# Side-chain edits in a minibinder against a bacterial methyltransferase domain

The target, a bacterial methyltransferase type 11 domain-containing protein: MVTEFKDYFSKQANDYRNYRPHYPESLFEYLAALVPDRQAAWDCATGNGQVALGLTPHFKKIYATDASKKQIIHAFHHDKINYSVAVAEKVGLGNQSIDLITVAQAVHWFNLEKFYQEVQRVSKPGGIIALWGYWYFEFPPEENHIDQISRNFFTTVVDQYWAEEIKLLLQNYQTIPFPFAELKTPLLTMETQWNMEEFLGYLTTWSAIQKLIAVQSQEPILEFSNRLVEAWGDRERKIIFQWPLHMRVGRIYSNSTTC

The starting design, an 86-residue minibinder: MKTLEELKELVKTSDKEEVLDVLFEMYEDGEIKENFSEKDLKELQLEAIDYKEKEQDMESRFEISMAIILIISGGKNWIYYIFFGN

Folding the sequences together gives this model.
Amino acid sequence: MVTEFKDYFSKQANDYRNYRPHYPESLFEYLAALVPDRQAAWDCATGNGQVALGLTPHFKKIYATDASKKQIIHAFHHDKINYSVAVAEKVGLGNQSIDLITVAQAVHWFNLEKFYQEVQRVSKPGGIIALWGYWYFEFPPEENHIDQISRNFFTTVVDQYWAEEIKLLLQNYQTIPFPFAELKTPLLTMETQWNMEEFLGYLTTWSAIQKLIAVQSQEPILEFSNRLVEAWGDRERKIIFQWPLHMRVGRIYSNSTTC
Amino acid sequence: MKTLEELKELVKTSDKEEVLDVLFEMYEDGEIKENFSEKDLKELQLEAIDYKEKEQDMESRFEISMAIILIISGGKNWIYYIFFGN
Repeated sequence: MVTEFKDYFSKQANDYRNYRPHYPESLFEYLAALVPDRQAAWDCATGNGQVALGLTPHFKKIYATDASKKQIIHAFHHDKINYSVAVAEKVGLGNQSIDLITVAQAVHWFNLEKFYQEVQRVSKPGGIIALWGYWYFEFPPEENHIDQISRNFFTTVVDQYWAEEIKLLLQNYQTIPFPFAELKTPLLTMETQWNMEEFLGYLTTWSAIQKLIAVQSQEPILEFSNRLVEAWGDRERKIIFQWPLHMRVGRIYSNSTTC
Repeated sequence: MKTLEELKELVKTSDKEEVLDVLFEMYEDGEIKENFSEKDLKELQLEAIDYKEKEQDMESRFEISMAIILIISGGKNWIYYIFFGN
């Protein structure tokens, strides 16, 4: 039975999907420029397929995998994208068939040793693996007051509620093993413009905020919100938010003479 | 009628759509208000956001958590409830 309350939830959940940054075209241009033959890419842990879609102007075929059947069912359709349900550590791709392998915001969940074995198997000689993630956004310099209000709230109230895995992202993936010929990466950022309600909507997507609500009173949140309203001024005013991308990019050379 | 422990097991093991259907039917029937405190619902929310297995669909866990917040607030907008108390 569909309820009126469930319909209201669904409307709000749809708005939540709009509170996310998206990857810039310059990311995909950079990645494509690294590979000499742009026949096939593998987007691992593709989610809804945003990265796979961004690769379509550059490659003849994209193989997009995710362990979640639900993600695959709801992923963006495109004639160049072949979606399949698979764990990162074992995919149905042929030996030495892939020019570019991408993992966005997900590699910290993998069994890295097994994943890297699969990467080595499917990659063409001289292929590219690119891993990246993003964490905290940056306010523009002219918004220093809002920045200070927000950083004080994040550091003194919110940060204690992040899961341990998220803390690894704070190290920009620098502590994970990366057994490939590593390349220097450009500074790339995601960018969006949000008014105050959109910014607050983005903050609701933080698992730390949800955990804070579950275990503490709302008083620290209300204090933050009241200061934010005063500092923002016109609630409809849009501020530019930027997320630096933290990338590990490597070239994959042939290993042993056995396949 | 489900107990808190049965709801926690449901959240842990069942597909998102089944969990949401159960919770929303119980809310609209008045069973949530009659049988569960806000503390009980916060415990249920914590079960939803406790990422014990890496293969689980994190989006589904988030949506269950936000559905419970919607129930706790009595149907208020998430942004206004979380950040302004209304």

The site was largely helical. On one side, the target's Phe5, Tyr8, Phe9 and Tyr16 met binder helices 2, 5 and 6, with the target's Lys6, Arg17 and Arg20 supplying positive charge. On the other, binder helix 4 lay along target residues 207 to 215, while helix 6 reached the target's Leu200, Leu203 and Phe224.

All structures and verdicts here came from computation, with no affinity measured. Each mutant was made from, and compared with, the best design so far, called the incumbent.

## 1. Lys16 to Gln, Glu25 to Ala, Ile49 to Lys

This mutant was a far poorer predicted binder than the starting design, and it could not be placed reliably on the target. Binder positions 16 and 25 had made no consistent contact, whereas Ile49 in helix 4 had rested against the target's Gln210 and Lys211. Putting a positive charge beside that lysine was a plausible cause, although the edits were not tested separately.

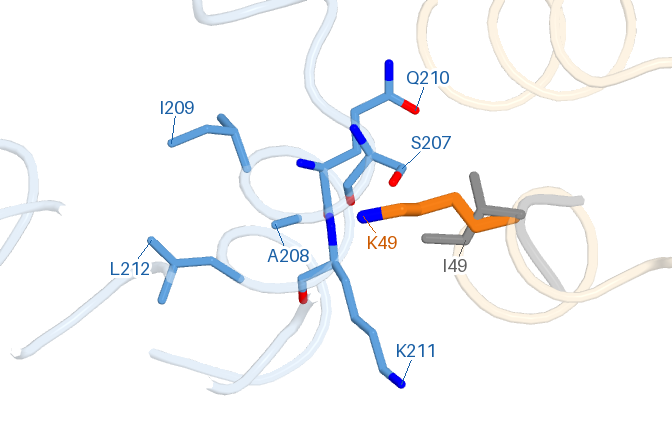
Ile49 to Lys, laid onto the earlier pose near target Gln210 and Lys211, with the old side chain gray, the new one orange and target residues blue. Dashes in these pictures mark polar contacts in a single prediction; the text goes by what most predictions agree on, which may be fewer bonds.

## 2. Lys42 to Val, Ile69 to Leu, Asn77 to His

The mutant was expected to be a weaker binder. Val42 kept the contact with target Ala214, Leu69 only grazed target Ile213 as before, and His77, in a loop, settled against target Gln12. Binder Gln45 lost its hydrogen bond to the backbone of target Gln210, which may have contributed. The starting design remained the incumbent.

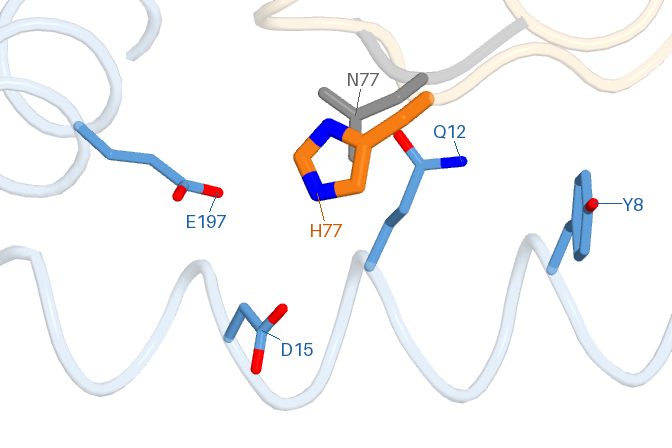
Asn77 to His, with target Tyr8 and Gln12.

## 3. Met58 to Glu, Leu70 to Met, Trp78 to Phe

Together these edits gave a better predicted binder, which became the incumbent. In helix 5, Glu58 brushed target Gln71, and Met70 took over the leucine's contacts with target Phe5, Tyr8 and Phe9. In helix 6, Phe78 gave up target Ala13 but held Phe9, Gln12 and Tyr16.

Elsewhere, binder Asp50 gained a salt bridge to target Lys211 and binder Ile69 closed onto target Ile213. A flexible methionine and a smaller ring may have let the helices seat better, but no single edit could be credited.

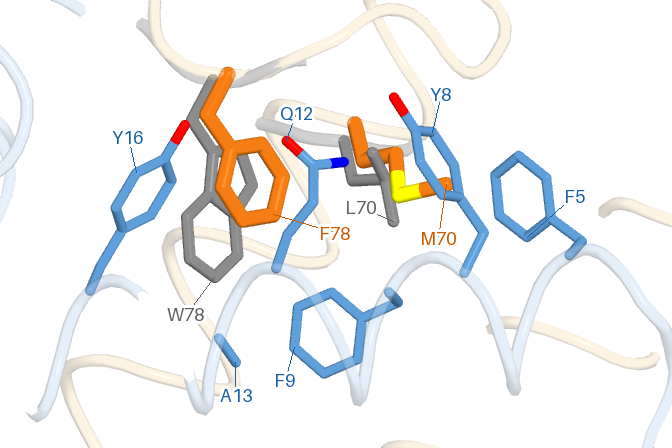
Trp78 to Phe and Leu70 to Met, with target Phe5, Tyr8, Phe9, Gln12 and Tyr16.

## 4. Gln45 to Glu, Lys54 to Phe, Gly75 to Ala

A much weaker binder was expected from this mutant, for which no dependable complex emerged. Binder Gln45 had donated a hydrogen bond to the backbone of target Gln210, something a charged glutamate cannot do. Lys54 and Gly75 had only skimmed the target, though replacing a loop glycine can strain a turn. Either effect might have mattered, and the edits were dropped.

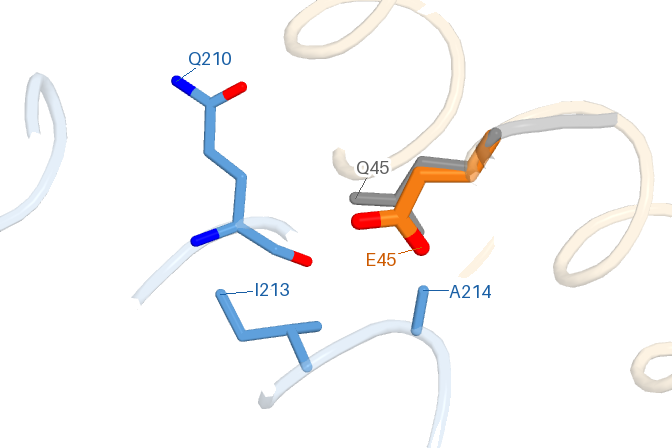
Gln45 to Glu, laid onto the earlier pose, with target Gln210, Ile213 and Ala214.

## 5. Lys16 to Arg

This single edit produced a better predicted binder and was carried forward. The lysine in helix 2 had found no lasting partner, whereas the arginine lay against target His74. Binder Asp15 joined it there, and the backbone of binder Lys12 formed a hydrogen bond to target Lys70, although binder Glu59 lost its salt bridge to target Arg17. Since the charge was unchanged, the benefit probably came from the broad, flat guanidinium group, which suits a histidine ring.

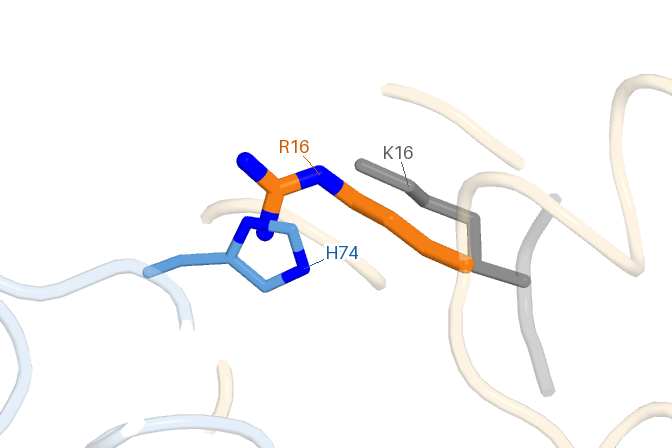
Lys16 to Arg, with target His74.

## 6. Gln45 to Val, Asn77 to Tyr, Ile82 to Leu

The result was a poorer predicted binder, and the incumbent stayed. Val45 scarcely reached target Ala214, which the glutamine had touched firmly. Tyr77 turned toward target Gln218, while Leu82 left target Thr204 and Ile213 for Gln218 and Leu222, losing a backbone hydrogen bond. The shift suggested that the end of helix 6 was sensitive to side-chain shape.

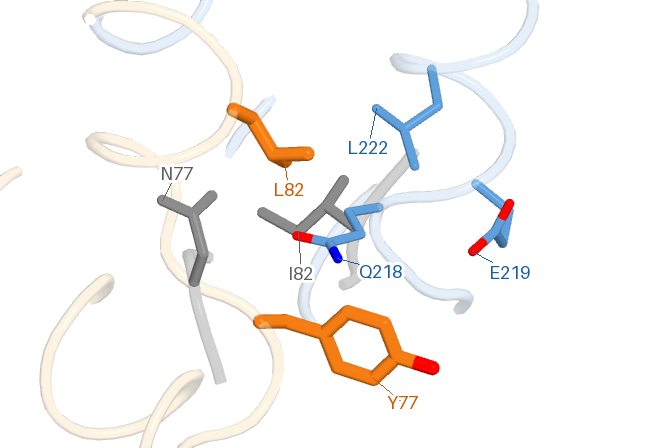
Ile82 to Leu and Asn77 to Tyr, with the old binder laid onto the new pose, near target Gln218 and Leu222.

## 7. Tyr27 to Leu, Lys52 to Tyr, Asp57 to Thr

Predicted binding was essentially unchanged, so the edits were not kept. Leu27 still touched target Phe5, and Thr57 still touched target Gln71. Tyr52 removed a positive charge from beside target Lys70 but made no regular contact itself. Binder Val11 and Tyr51 gained hydrogen bonds to that lysine, without any net advantage.

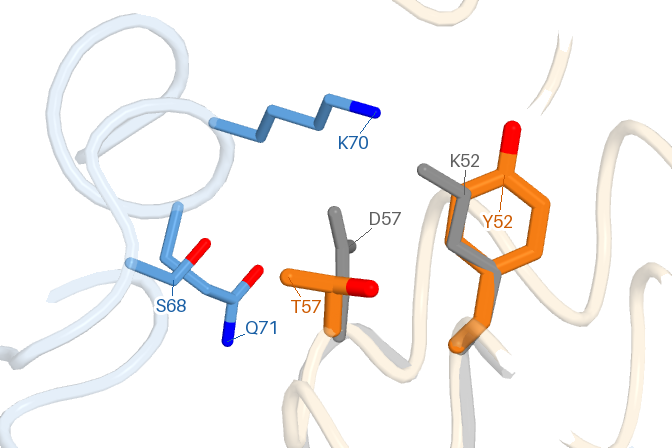
Asp57 to Thr and Lys52 to Tyr, with target Ser68, Lys70 and Gln71.

## 8. Ser14 to Ala, Lys52 to Tyr, Glu63 to Leu

This mutant was expected to be a stronger binder, and it replaced the incumbent. Ala14, in a loop, made a backbone hydrogen bond to target Lys70, which the serine had only approached, and Tyr52 again removed the nearby like charge. In helix 5, Leu63 offered target Phe9 a hydrocarbon surface in place of a carboxylate.

Binder Tyr81 and Ile82 lost backbone hydrogen bonds to target Gln218. Because Tyr52 had also appeared in the neutral mutant 7, the gain probably involved Ala14, Leu63 or the combination.

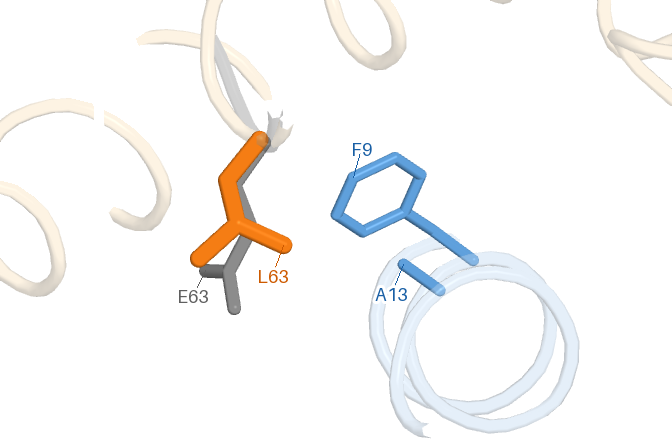
Glu63 to Leu, with target Phe9 and Ala13.

## 9. Lys42 to Trp, Gln56 to Phe, Phe84 to Thr

These edits made a far poorer predicted binder and were discarded. Trp42 spread over target Ile213, Ala214 and Gln216 but lost the lysine's hydrogen bond to the Gln216 backbone. Phe56 preserved the glutamine's contacts. Thr84 abandoned target Leu200, Ser225 and Val229, where the phenylalanine had sat. A small polar residue covers such a largely nonpolar surface badly, making this edit a likely contributor.

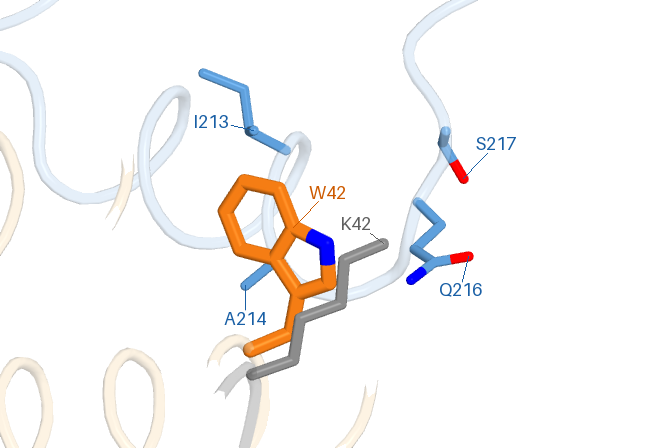
Lys42 to Trp, with target Ile213, Ala214 and Gln216.

## 10. Phe24 to Trp, Asp57 to Ser, Ala67 to Ile

The mutant was expected to be a weaker binder than the incumbent, which stood. Trp24 kept target Phe5 and Phe9 but lost Lys6, and binder Tyr27 came away from target Phe5. Ile67 still met target Phe9, and Ser57 still met target Gln71. Enlarging two side chains around the same phenylalanine may have crowded an already filled patch.

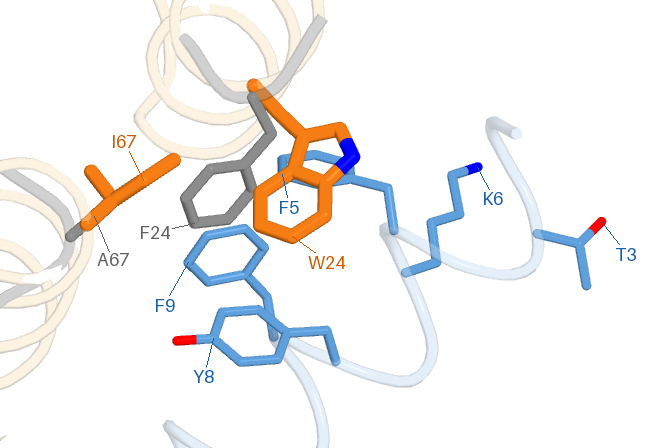
Phe24 to Trp and Ala67 to Ile, with target Phe5, Lys6 and Phe9.

## 11. Arg16 to Lys, Glu58 to Met, Met70 to Leu

Restoring these starting residues gave a poorer predicted binder, so the incumbent kept its own. Lys16 hydrogen-bonded to target His74 instead of lying against it. In the incumbent, Glu58 had come to form a hydrogen bond with target Tyr16 and a salt bridge with Arg20, and methionine offered only nonpolar contact in their place. Leu70 fell short of target Gln12. The result agreed with mutants 3 and 5 without apportioning the loss.

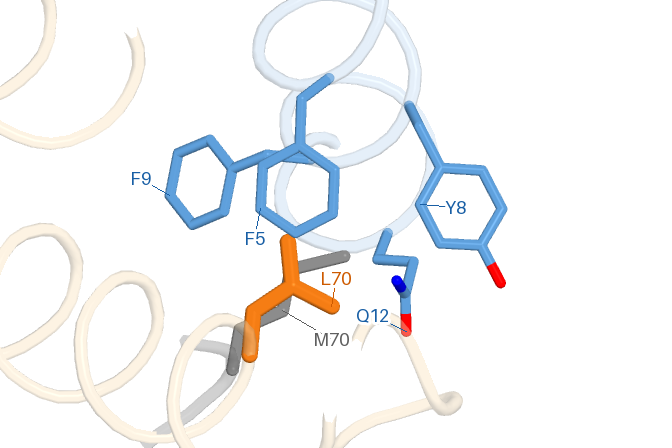
Met70 to Leu, with target Phe5, Tyr8, Phe9 and Gln12.

## 12. Gln56 to Tyr

The mutant was an equivalent predicted binder and was not adopted. Like glutamine and phenylalanine before it, the tyrosine in this loop touched target Trp109 and made a backbone hydrogen bond to target Gln71. That bond needs no particular side chain, which probably explained the tolerance. It also made Phe56 a less likely cause of the decline in mutant 9.

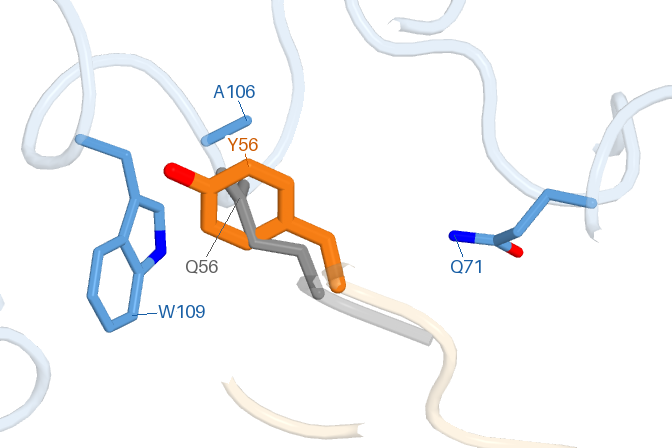
Gln56 to Tyr, with target Gln71, Ala106 and Trp109.

## 13. Asp15 to Ile

Here the expected binding strength held level, and the incumbent was retained. The loop aspartate had touched and hydrogen-bonded to target His74, whereas the isoleucine only glanced off target Lys70 and Ile73. Binder Glu17 picked up a hydrogen bond to the histidine, perhaps compensating.

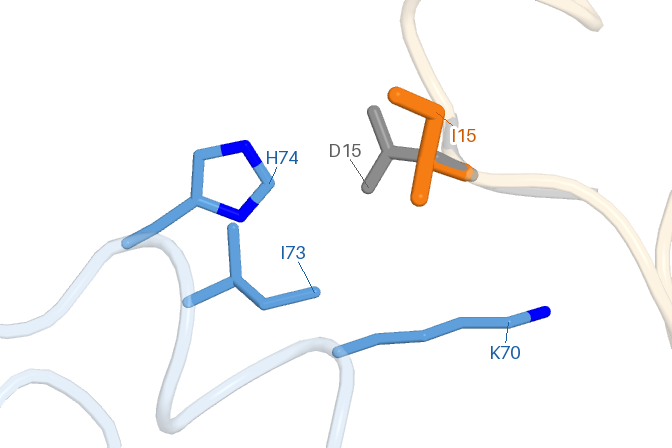
Asp15 to Ile, with target Lys70, Ile73 and His74.

## 14. Phe24 to His, Phe83 to Val, Phe84 to Leu

A poorer predicted binder resulted, and all three phenylalanines stayed. His24 lost target Phe9. Binder Phe83 had nestled among target Leu200, Leu203, Thr204, Ile221 and Phe224, but Val83 moved out toward Glu197 and Arg235. Leu84 likewise left its site and only brushed target Arg235. The smaller side chains apparently could not hold the end of helix 6 in this hydrophobic pocket.

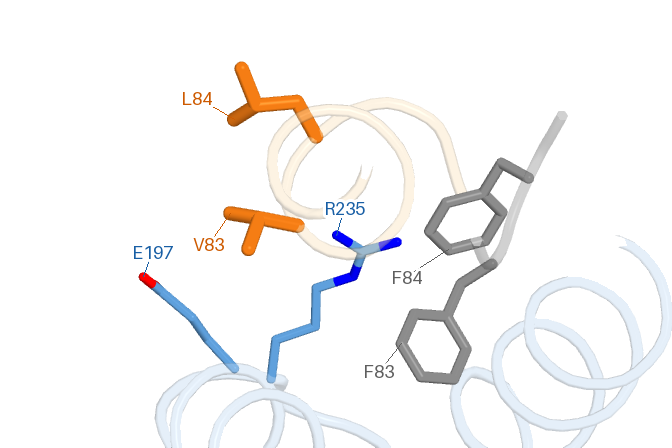
Phe83 to Val and Phe84 to Leu, with the old binder laid onto the new pose, near target Glu197 and Arg235.

## 15. Tyr27 to Lys, Gln56 to Glu, Ser65 to Asp

This mutant was expected to bind about as well as the incumbent, which remained. Lys27 still reached target Phe5, presumably through its hydrocarbon stem, and Asp65 stayed against target Gln210. Glu56 kept its predecessor's contacts and added a hydrogen bond to target Trp109, while binder Glu58 lost one to target Tyr16. The edited positions thus appeared to tolerate charge.

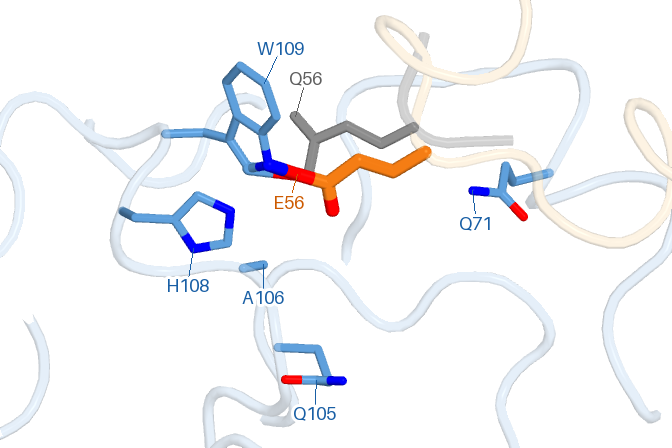
Gln56 to Glu, with target Gln71 and Trp109.

## 16. Asp15 to Glu, Arg16 to Pro, Phe62 to Tyr

The combination was a poorer predicted binder and was set aside. Glu15 and Pro16 both left target His74, and binder Val11, Lys12 and Tyr51 lost hydrogen bonds to target Lys70. Tyr62 kept the phenylalanine's contacts and added target Arg17. Since Asp15 had proved replaceable, the likelier cause was the proline, which removed the arginine and constrained the backbone, though no mutant isolated it.

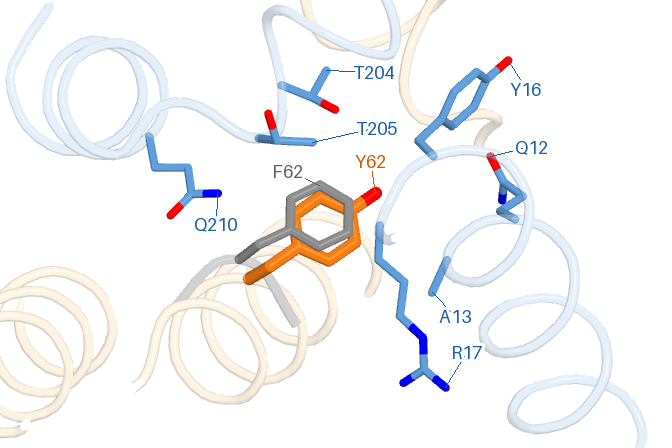
Phe62 to Tyr, with target Ala13, Tyr16, Arg17, Thr204 and Thr205.

## The resulting design

Mutant 8 was the best overall, a far better predicted binder than the start, with a confidently modelled interface. It carried Ala14, Arg16, Tyr52, Glu58, Leu63, Met70 and Phe78.

Its sequence: MKTLEELKELVKTADREEVLDVLFEMYEDGEIKENFSEKDLKELQLEAIDYYEKEQDEESRFLISMAIIMIISGGKNFIYYIFFGN

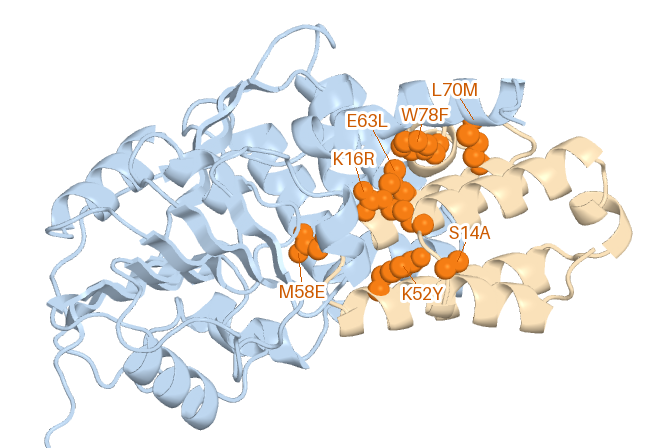
The whole final complex, with the target pale blue, the binder pale orange and side chains that differ from the start as orange spheres.

## What the target wants

The predictions favored two hydrophobic anchors. Binder Phe24, Leu63, Ala67 and Met70 covered the patch around target Phe5 and Phe9, with Phe62 and Phe78 alongside, and nonpolar side chains of fitting size suited it. Binder Phe83 and Phe84 occupied the surface around target Leu200, where large aromatic rings were preferred. Between the anchors, binder Ile49, Ile69 and Ile82 met target residues 210 to 213.

Around these, the models favored arginine at binder position 16 against target His74, the only gain traced to a single edit. They also favored glutamate at binder position 58 near target Arg20, and backbone hydrogen bonds from binder residues 11, 12 and 14 to target Lys70. Binder positions 15, 27, 56 and 65 tolerated substitution.

The changes to avoid, each seen only alongside other edits, were shrinking binder residues 83 and 84, enlarging 24 and 67, replacing Gln45, placing lysine at 49 and introducing proline at 16.